# Designing a minibinder for an ApaG domain-containing protein

Target, an ApaG domain-containing protein from a Flavobacteriaceae bacterium: MSLNRNNISIRRNAVVLAYIENMNAEANQLIFIKNSIKNDEVFYKNDKPLYGYSYNTTITNESTIALRFISVKWNVFELNKNYEIFSSSLRGQKPLILPLESFSYKSNLAIESEFGAIEAYFLFQDVISKDFIEIKSVLIQLHPEYYMN

Starting binder, 94 residues: SLTPEMRAFILELLADMEEIAERHERRGNVEVAEPEDEDENPESENFNPQAVHEKYKPEPGDSPAVIIRKMARLYALFARRLKKELKELEEADQ

Predicted starting complex, target first:
């Protein structure tokens, strides 16, 4: 019997062990994240400007494992402060991304400085092994388009 | 014996494997196939998960369509086996 009646454990099940030993290897090198960011409107809160950005995130799963997209943590770097923004994926829906499948979604961000940078840590879970996989995105510069001319 | 927490965990895992198999079957326009050998038969005491993985793992040069069909079979066979194992554990607790 593949499940032990007296001591059931995910790591002792023969089906799960075969999966972990054969399908989970190097999966983090086969998950690709692309962020396309554009400037959005500047708006005001308490007479202070907020510099808006819209971004499209595309997650491409070229691994052989099925993933749930769990959350993203944005590290935001502004002139005088650094801070984190945590977000559960799609309001907690945790979409399933199959092998050879892509998933895209849109988000918004606003910062208090004209110039900044962001990077993100995307958290995924292997649906079968329950192991977590964290992928760091590249750092993205945030700036007014006309200032760079 | 099988605790409520362990049963809930196994049911969640089984539901996930079934969803994965069903989505691969739709992506590949394939139907669930009968096991070809005893070592991949989920109902057999000779079921061998390593043999199933070895037979259906993606190989270099496999087209996307081939990979999808292999994954559909692998997950379907694993889901059927886990379902059988859970049923046996529940029957033993009665």
């Amino acid at each position: 019997m593949s499940l032990n009646r007296n001591n059931i454990s995910i790591r002792r099940n023969a089906v799960v062990l075969a999966y972990i030993e054969n399908m989970n290897a190097e999966a983090n090198q086969l998950i690709f994240i692309k962020n396309s960011i554009k400037n959005d409107e500047v708006f005001y809160k308490n007479d202070k400007p907020l510099y808006g950005y819209s971004y499209n995130t595309t997650i491409t799963n070229e691994s052989t494992i099925a993933l749930r997209f769990i959350s993203v943590k944005w590290n935001v770097f502004e002139l005088n402060k650094n801070y984190e923004i945590f977000s559960s994926s799609l309001r907690g829906q945790k979409p399933l991304i199959l092998p050879l499948e892509s998933f895209s979604y849109k988000s918004n961000l606003a910062i208090e400085s004209e110039f900044g940078a962001i990077e993100a840590y995307f958290l995924f879970q292997d649906v079968i092994s329950k192991d977590f996989i964290e992928i760091k995105s590249v750092l993205i510069q945030l700036h007014p388009e006309y200032y760079m001319n | 014996s099988l605790t409520p927490e362990m049963r809930a965990f196994i049911l969640e895992l089984l539901a996930d494997m079934e969803e994965i198999a069903e989505r691969h079957e739709r992506r590949g326009n394939v139907e669930v196939a009968e096991p070809e050998d005893e070592d991949e038969n989920p109902e057999s005491e000779n079921f061998n998960p390593q043999a199933v993985h070895e037979k259906y793992k993606p190989e270099p040069g496999d087209s996307p369509a081939v990979i999808i069909r292999k994954m559909a079979r692998l997950y379907a066979l694993f889901a059927r086996r886990l379902k059988k194992e859970l049923k046996e554990l529940e029957e033993a607790d009665q």

The site combines helices, strands and loops of the target. The binder's first helix lies along target Leu96, Leu98, Val127 and Ile128, a hydrophobic stretch flanked by charged Arg68, Glu101 and Lys130. Its second and third helices meet the target helix carrying Val15, Ala18, Tyr19 and Asn22.

Every complex here is a computer model, and every binding outcome is predicted rather than measured.

## Phe9Asp + Arg23Met + Gln50Lys + Phe78Val

True or false: these replacements are predicted to boost the binder's affinity.

Result: False; predicted affinity goes down, and the starting design stays.

In that design, Phe9 rests on target Ile10 and Lys130, Arg23 forms a salt bridge with target Glu101, Gln50 hydrogen-bonds to target Glu21 and Asn22, and Phe78 covers target Val15. Methionine cannot keep the salt bridge, and valine has less reach than phenylalanine. The mutant has no reliable placement, however, and no single replacement can be blamed.

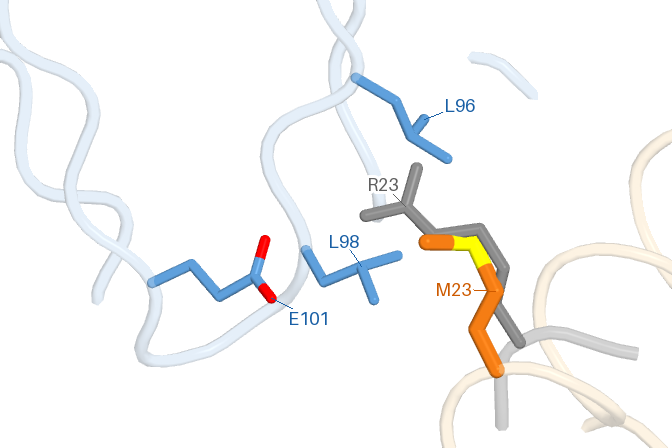
Binder Arg23Met, old side chain in gray and new in orange, with target Leu96, Leu98 and Glu101 in blue. Each close-up shows one of several predicted models, with close polar atoms joined by dashes; the text counts only contacts that most of the models share.

## Met17His + Tyr75Asn + Phe78Ile + Glu85Leu

Is this mutant predicted to be the better binder?

Result: No, it is predicted to be far worse, and is dropped.

Binder Met17 and Tyr75 both lean on target Ile128, and Tyr75 also meets target Tyr19 and Met23. Histidine and asparagine would bring polar groups into this greasy patch, a plausible cost. Leucine also forfeits Glu85's hydrogen bond to target Asn13. The model leaves the new contacts uncertain.

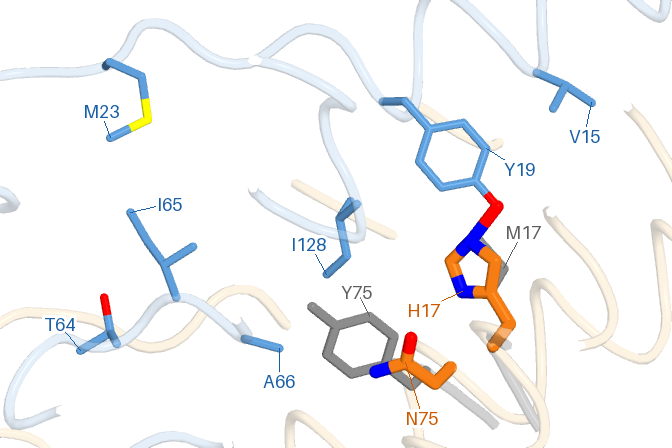
Tyr75Asn and Met17His with target residues including Tyr19, Met23 and Ile128.

## Ile67Val

Does Ile67Val leave the target bound more firmly, in the model, than the best design so far does?

Result: No, about as firmly, so Ile67 stays.

Valine is one carbon smaller than isoleucine but still reaches target Leu100 from the third helix. Elsewhere, binder Leu89 loses touch with target Leu3. Either branched hydrophobic side chain seems adequate at position 67.

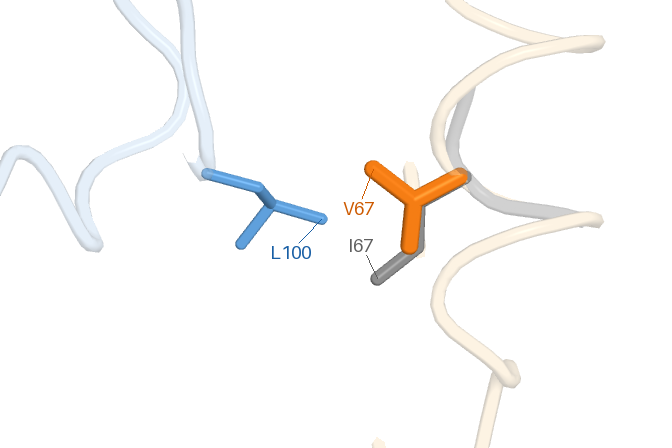
Ile67Val beside target Leu100.

## Leu2Val + Ile67Trp + Glu85Leu + Leu89Val

Evaluate this set: is the predicted binder better, worse or equivalent?

Result: Much worse, and the set is discarded.

Binder Leu2 has no lasting target contact to lose. Tryptophan may be too bulky beside target Leu100, where isoleucine and valine both fit. Glu85's hydrogen bond is again removed, and valine shortens position 89, which meets target Leu3 and Arg5. With no dependable complex, these explanations remain guesses.

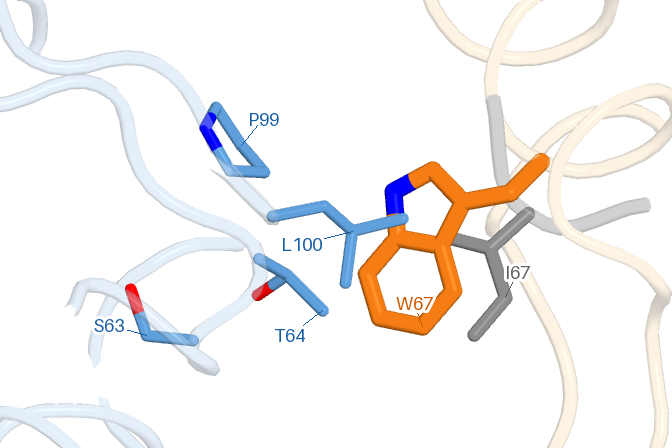
Ile67Trp with target Ser63, Thr64, Pro99 and Leu100.

## Pro58Ile

Good or bad for predicted binding: Pro58Ile?

Result: Bad, so the proline is kept.

Pro58 sits in a binder loop against target Thr64. Isoleucine is also nonpolar, yet the mutant does not dock convincingly. Proline's ring restricts the backbone, so it may hold this loop in a shape that suits the target.

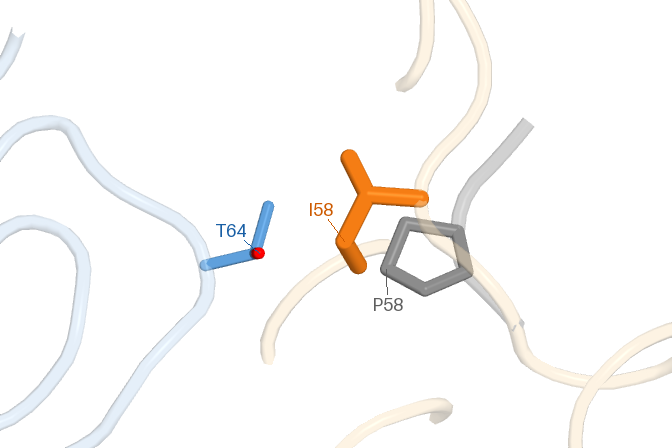
Pro58Ile next to target Thr64.

## Asp16Thr + Glu19His + Pro49Asp + Glu85Lys

Classify the effect of this set on predicted binding: increased, decreased or unchanged?

Result: Decreased, by a wide margin. The starting design remains the best so far.

Binder Asp16 forms salt bridges with target Arg68 and Lys130, and binder Glu19 also pairs with Arg68. Both negative charges disappear. Aspartate introduces a charge where Pro49 meets nonpolar target Ala14 and Val15, while lysine reverses the charge beside target Asn13. Any of these could contribute, and the mutant's position on the target is unresolved.

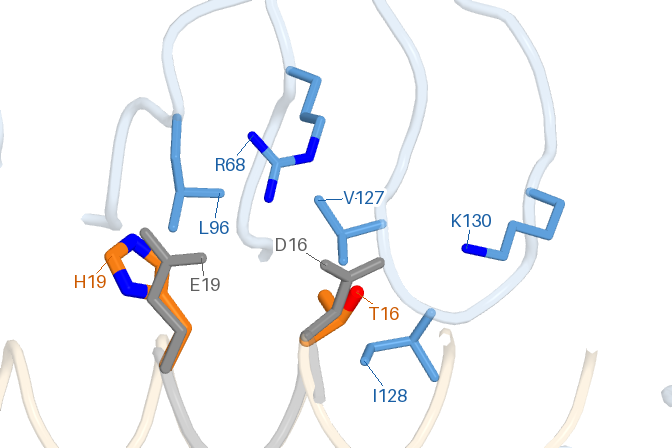
Asp16Thr and Glu19His, overlaid on the earlier design's pose, with target Arg68, Leu96 and Lys130.

## Phe47Gln

True or false: Phe47Gln is expected to raise affinity.

Result: False; expected affinity falls sharply, and Phe47 stays.

This binder loop residue only grazes target Val15, yet with glutamine there no trustworthy complex emerges. Such light contact does not explain the loss. The aromatic ring may instead support the binder's own structure.

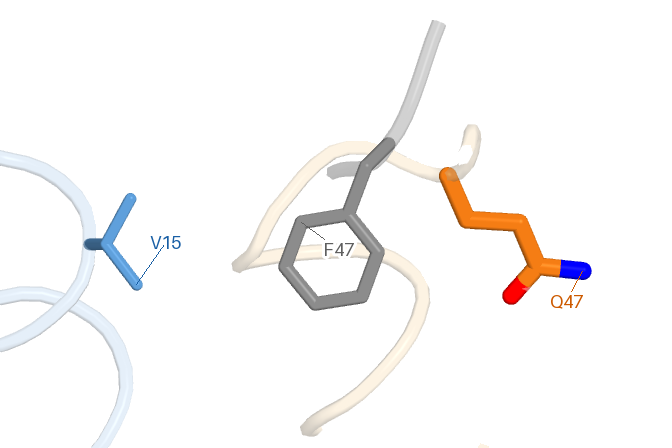
Phe47Gln near target Val15.

## Ile20Val

Is Ile20Val predicted to make the better binder?

Result: Yes, predicted better. This mutant becomes the best design so far.

In the first helix, Ile20 contacts target Ala66, Leu96, Leu98 and Val127. Valine keeps all but Val127. Binder Leu74 and Tyr75 also lose target Met23, and binder Arg27 loses a hydrogen bond to the backbone of target Leu100. These losses do not account for the gain, though the pocket evidently accepts a smaller hydrophobic group.

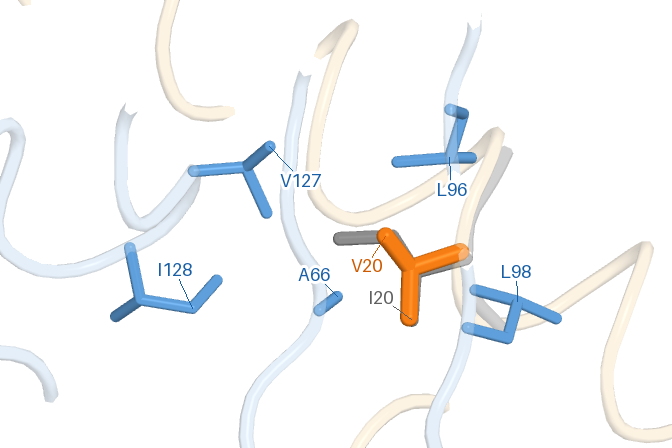
Ile20Val among target Ala66, Leu96, Leu98, Val127 and Ile128.

## Glu5Leu + Asp16Asn + Gln50Ala + Arg81Leu

Would these replacements be expected to hold the target more firmly than the best design so far?

Result: No, far less firmly. The Ile20Val design stays.

Asparagine resembles binder Asp16 in shape but lacks the charge that pairs with target Arg68 and Lys130. Alanine cannot make Gln50's hydrogen bonds to target Glu21 and Asn22. Binder Glu5 has no regular target partner, and Arg81 lies against target Val15. The lost polar interactions are plausible causes, but the model offers no credible arrangement to check.

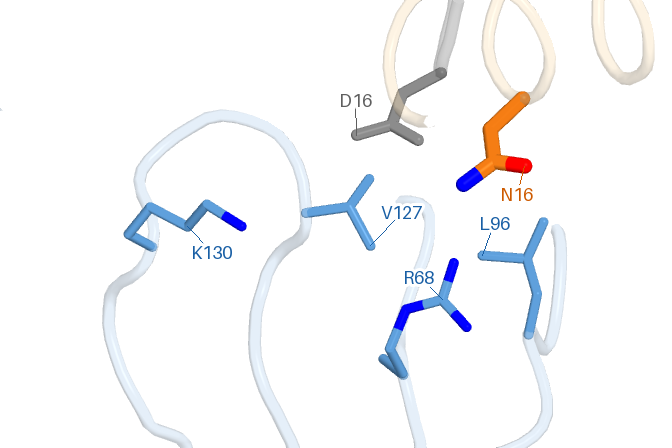
Asp16Asn with target Arg68, Leu96, Val127 and Lys130.

## Met6Glu + Phe9Gln + Val20Ile + His53Pro

Evaluate this combination in the model: better binder, worse binder or equivalent?

Result: Better binder. All four replacements are carried forward.

Position 20 returns to isoleucine, now meeting target Ala66, Val127 and Ile128 instead of Leu96 and Leu98. Binder Gln9 keeps target Ile10 but loses Lys130, and Glu6, like the methionine before it, only skims the target. Pro53 gives up target Asn22, which binder Val52 takes over. Binder Leu74 and Tyr75 regain target Met23, while Asp16 and Glu19 lose their salt bridges to target Arg68.

Since valine was favored on its own, the gain may come from the other replacements, or the preferred size at position 20 may depend on its surroundings.

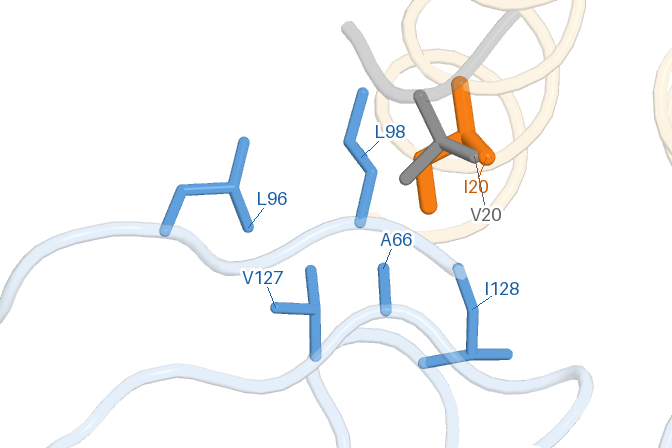
Val20Ile with target Ala66, Leu96, Leu98, Val127 and Ile128.

## Glu12Lys + Leu13Ile + Leu82Tyr + Glu85Asp

Is this set good or bad for predicted binding?

Result: Very bad, and it is not kept.

Lysine at binder position 12 could repel nearby target Lys130. Leu13 lies against target Ile10 and Ile128, where isoleucine's different branching may fit poorly. Tyrosine adds bulk where Leu82 meets target Val15, and aspartate shortens the reach of position 85 toward target Asn13. No clear binding mode remains to distinguish these possibilities.

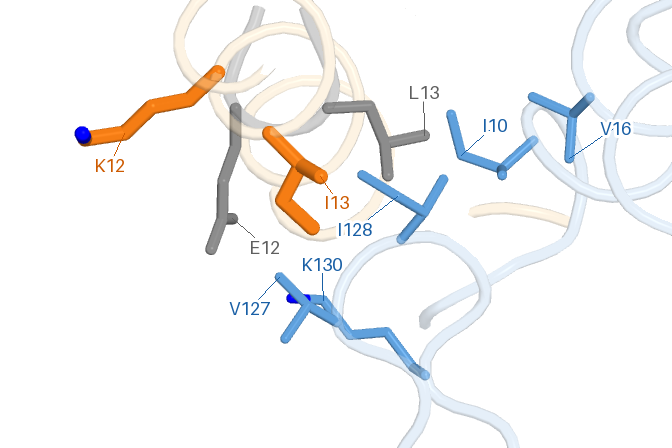
Leu13Ile and Glu12Lys, superposed on the earlier design's pose, with target Ile10, Ile128 and Lys130.

## Pro60Leu + Arg73Val + Tyr75Met + Phe78Leu

Is modelled binding increased, decreased or unchanged by these replacements?

Result: Increased. This is the new best design so far.

Two aromatic rings in the third helix become smaller nonpolar side chains. Binder Met75 keeps target Tyr19 and Ile128, but gives up Met23 and the tyrosine's hydrogen bonds to the backbone of target Thr64 and Ala66. Binder Leu78 keeps target Val15 and Tyr19 while losing Ala18 and Met23. Positions 60 and 73 make no consistent target contact before or after.

Meanwhile, binder Asp16 and Glu19 recover their salt bridges with target Arg68. Slimmer side chains may let the helices settle differently, although no replacement is isolated.

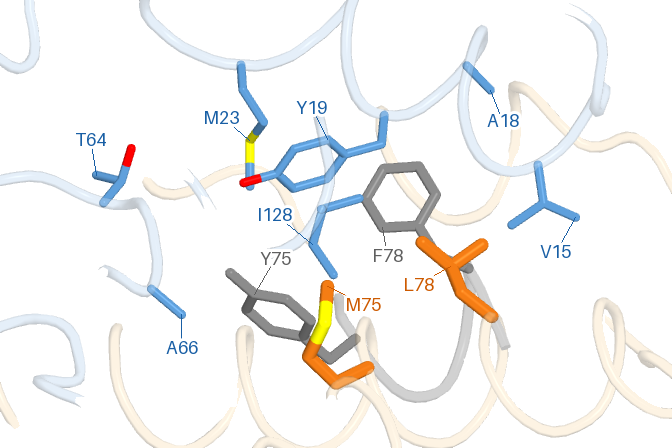
Tyr75Met and Phe78Leu with target residues including Val15, Tyr19, Met23 and Ile128.

## His24Phe + Arg26Lys + Lys57Gly

True or false: this trio should boost computed affinity.

Result: True, computed affinity goes up, and all three are carried forward.

Like histidine, binder Phe24 sits against target Leu98 and Pro99, and its nonpolar ring plausibly suits them better. Position 26 remains out of steady contact. Gly57 drops the lysine's contact with target Asn22 but may free the loop, as nearby binder Leu60 now reaches target Leu30. Binder Ile68 also gains target Leu100.

The Asp16 salt bridge to target Lys130 and the Glu19 bridge to target Arg68 are lost, so neither seems essential. The credit belongs to the three replacements together.

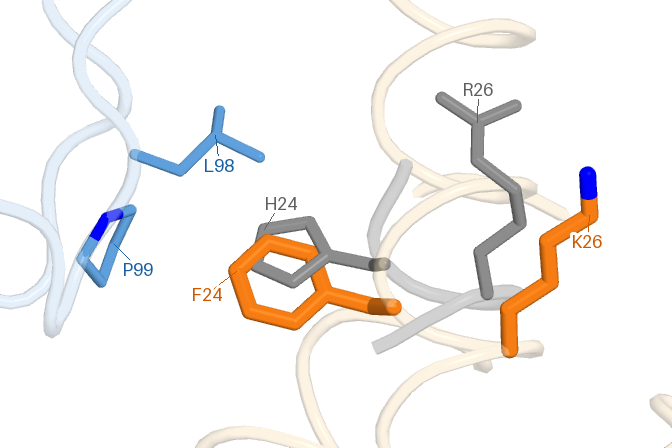
His24Phe and Arg26Lys with target Leu98 and Pro99.

## Arg81Ala

Is Arg81Ala predicted to give the better binder?

Result: No, it is predicted to be comparable, so Arg81 stays.

The arginine lies against target Val15, which alanine only brushes. Binder Pro53 gains target Tyr19, and binder Gln50 no longer rests against target Glu21. Neither the length nor the charge of Arg81 appears necessary.

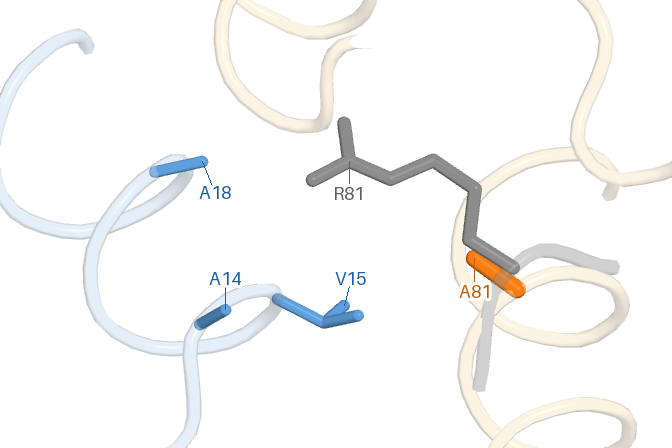
Arg81Ala with target Ala14, Val15 and Ala18.

## Glu6Gln + Gln9Ala + Pro53Tyr + Leu78Phe

Does the model have this mutant gripping the target more firmly than the best design so far?

Result: No, about as firmly. The set is not adopted.

Binder Tyr53 meets target Tyr19 and Asn22, where proline meets Ala18 and Asn22. Phe78 covers target Val15 just as leucine does. Ala9 settles against target Asn6 and Ile10, while position 6 stays peripheral. Binder Pro49 gains target Ala14 and Val15, but Ile20 loses target Val127. These positions seem tolerant, though gains and losses could be cancelling.

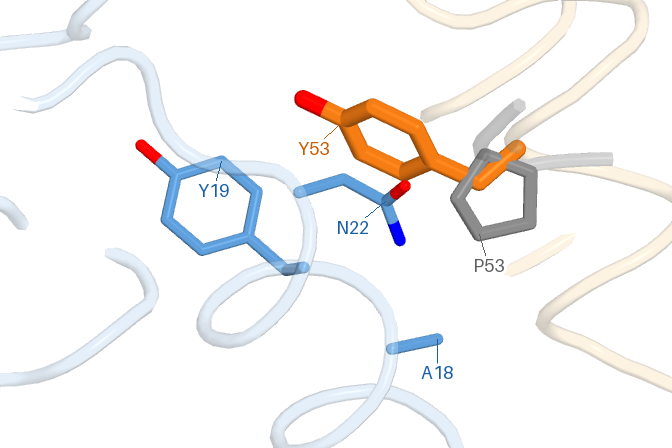
Pro53Tyr with target Ala18, Tyr19 and Asn22.

## Glu19Asp + Ile20Glu + Pro53Asn + Leu74Phe

Evaluate this mutant's predicted binding: better, worse or equivalent?

Result: Far worse. The best design so far is unchanged.

Binder Ile20 nestles among target Ala66, Leu98 and Val127. Burying glutamate's charge there is the likeliest problem, given that isoleucine and valine both fit. The other replacements shorten Glu19 beside target Leu96, make position 53 polar and enlarge Leu74, which has no stable target contact. The mutant cannot be placed with any certainty, so their shares are unknown.

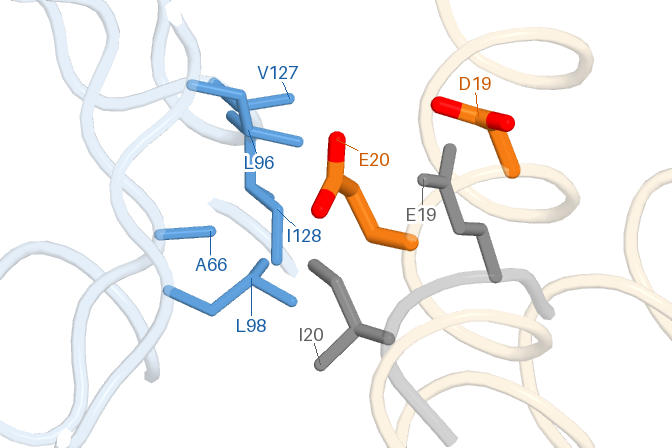
Ile20Glu and Glu19Asp with target Ala66, Leu96, Leu98 and Val127.

## Glu6Met + Leu13Phe + Met71Tyr + Arg81Tyr

Good or bad for binding, as modelled: these four replacements?

Result: Bad, and strongly so. None is kept.

The new rings all add contacts. Binder Phe13 reaches target Val16 and Lys130 as well as leucine's partners, Ile10 and Ile128. Tyr71 hydrogen-bonds to the backbone of target Thr64 and Ala66, where methionine hardly reaches Thr64. Tyr81 adds a hydrogen bond to target Asn13, and Met6 stays at the edge.

However, binder Ile68 loses target Leu100, and Leu78 loses target Val15. The added bulk may disturb the existing fit, but the contacts alone do not explain so large a drop.

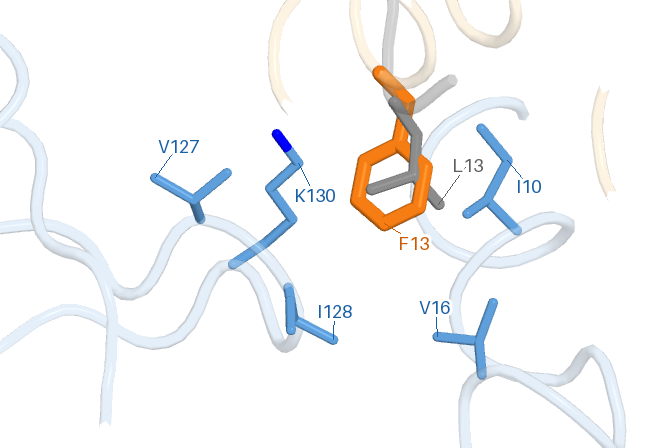
Leu13Phe with target Ile10, Val16, Val127, Ile128 and Lys130.

## The final design

The best design overall is the one completed by His24Phe + Arg26Lys + Lys57Gly: SLTPEERAQILELLADMEEIAERFEKRGNVEVAEPEDEDENPESENFNPQAVPEKYGPELGDSPAVIIRKMAVLMALLARRLKKELKELEEADQ

It also carries Met6Glu, Phe9Gln, His53Pro, Pro60Leu, Arg73Val, Tyr75Met and Phe78Leu, with isoleucine restored at position 20. It is predicted to bind far better than the starting design, and its interface is modelled with confidence.

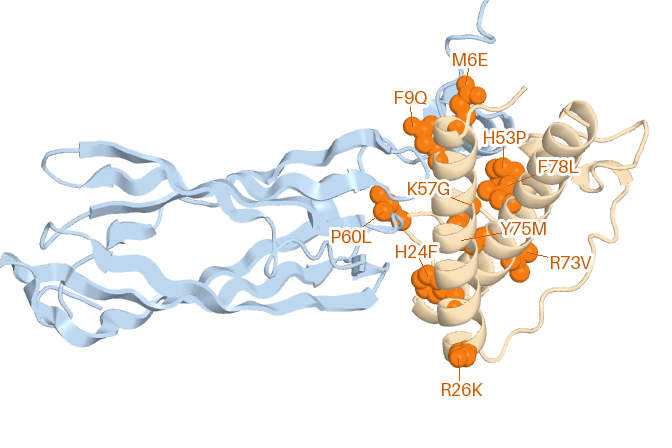
The whole final complex, with the target pale blue, the binder pale orange and side chains that differ from the start as orange spheres.

## What this target wants from a binder

The predictions favor a hydrophobic face on the first helix: Leu13 and Met17 against target Ile128, isoleucine or valine at position 20 against target Ala66 and Leu98, and Phe24 against target Leu98 and Pro99. On the third helix, they favor moderately sized nonpolar side chains: isoleucine or valine at 67 for target Leu100, Met75 for target Tyr19 and Ile128, and Leu78 and Leu82 for target Val15. Phenylalanine also seems acceptable at 78, and positions 53 and 81 have some latitude.

Around this core, the favored design pairs Asp16 with target Arg68, and Arg23 and Arg27 with target Glu101. Gln50 hydrogen-bonds to target Glu21 and Asn22, and Glu85 to target Asn13. Every mutant replacing Asp16, Gln50 or Glu85 is predicted to bind worse, though always alongside other changes.

In the binder's loops, the predictions favor keeping Phe47 and Pro58, since replacing either alone is harmful, and Leu60 adds contact with target Asn24, Ala27 and Leu30. More tentatively, they argue against a charge at position 20, polar side chains at 17 and 75, and large rings at 13, 67 and 71, even where a ring adds contacts.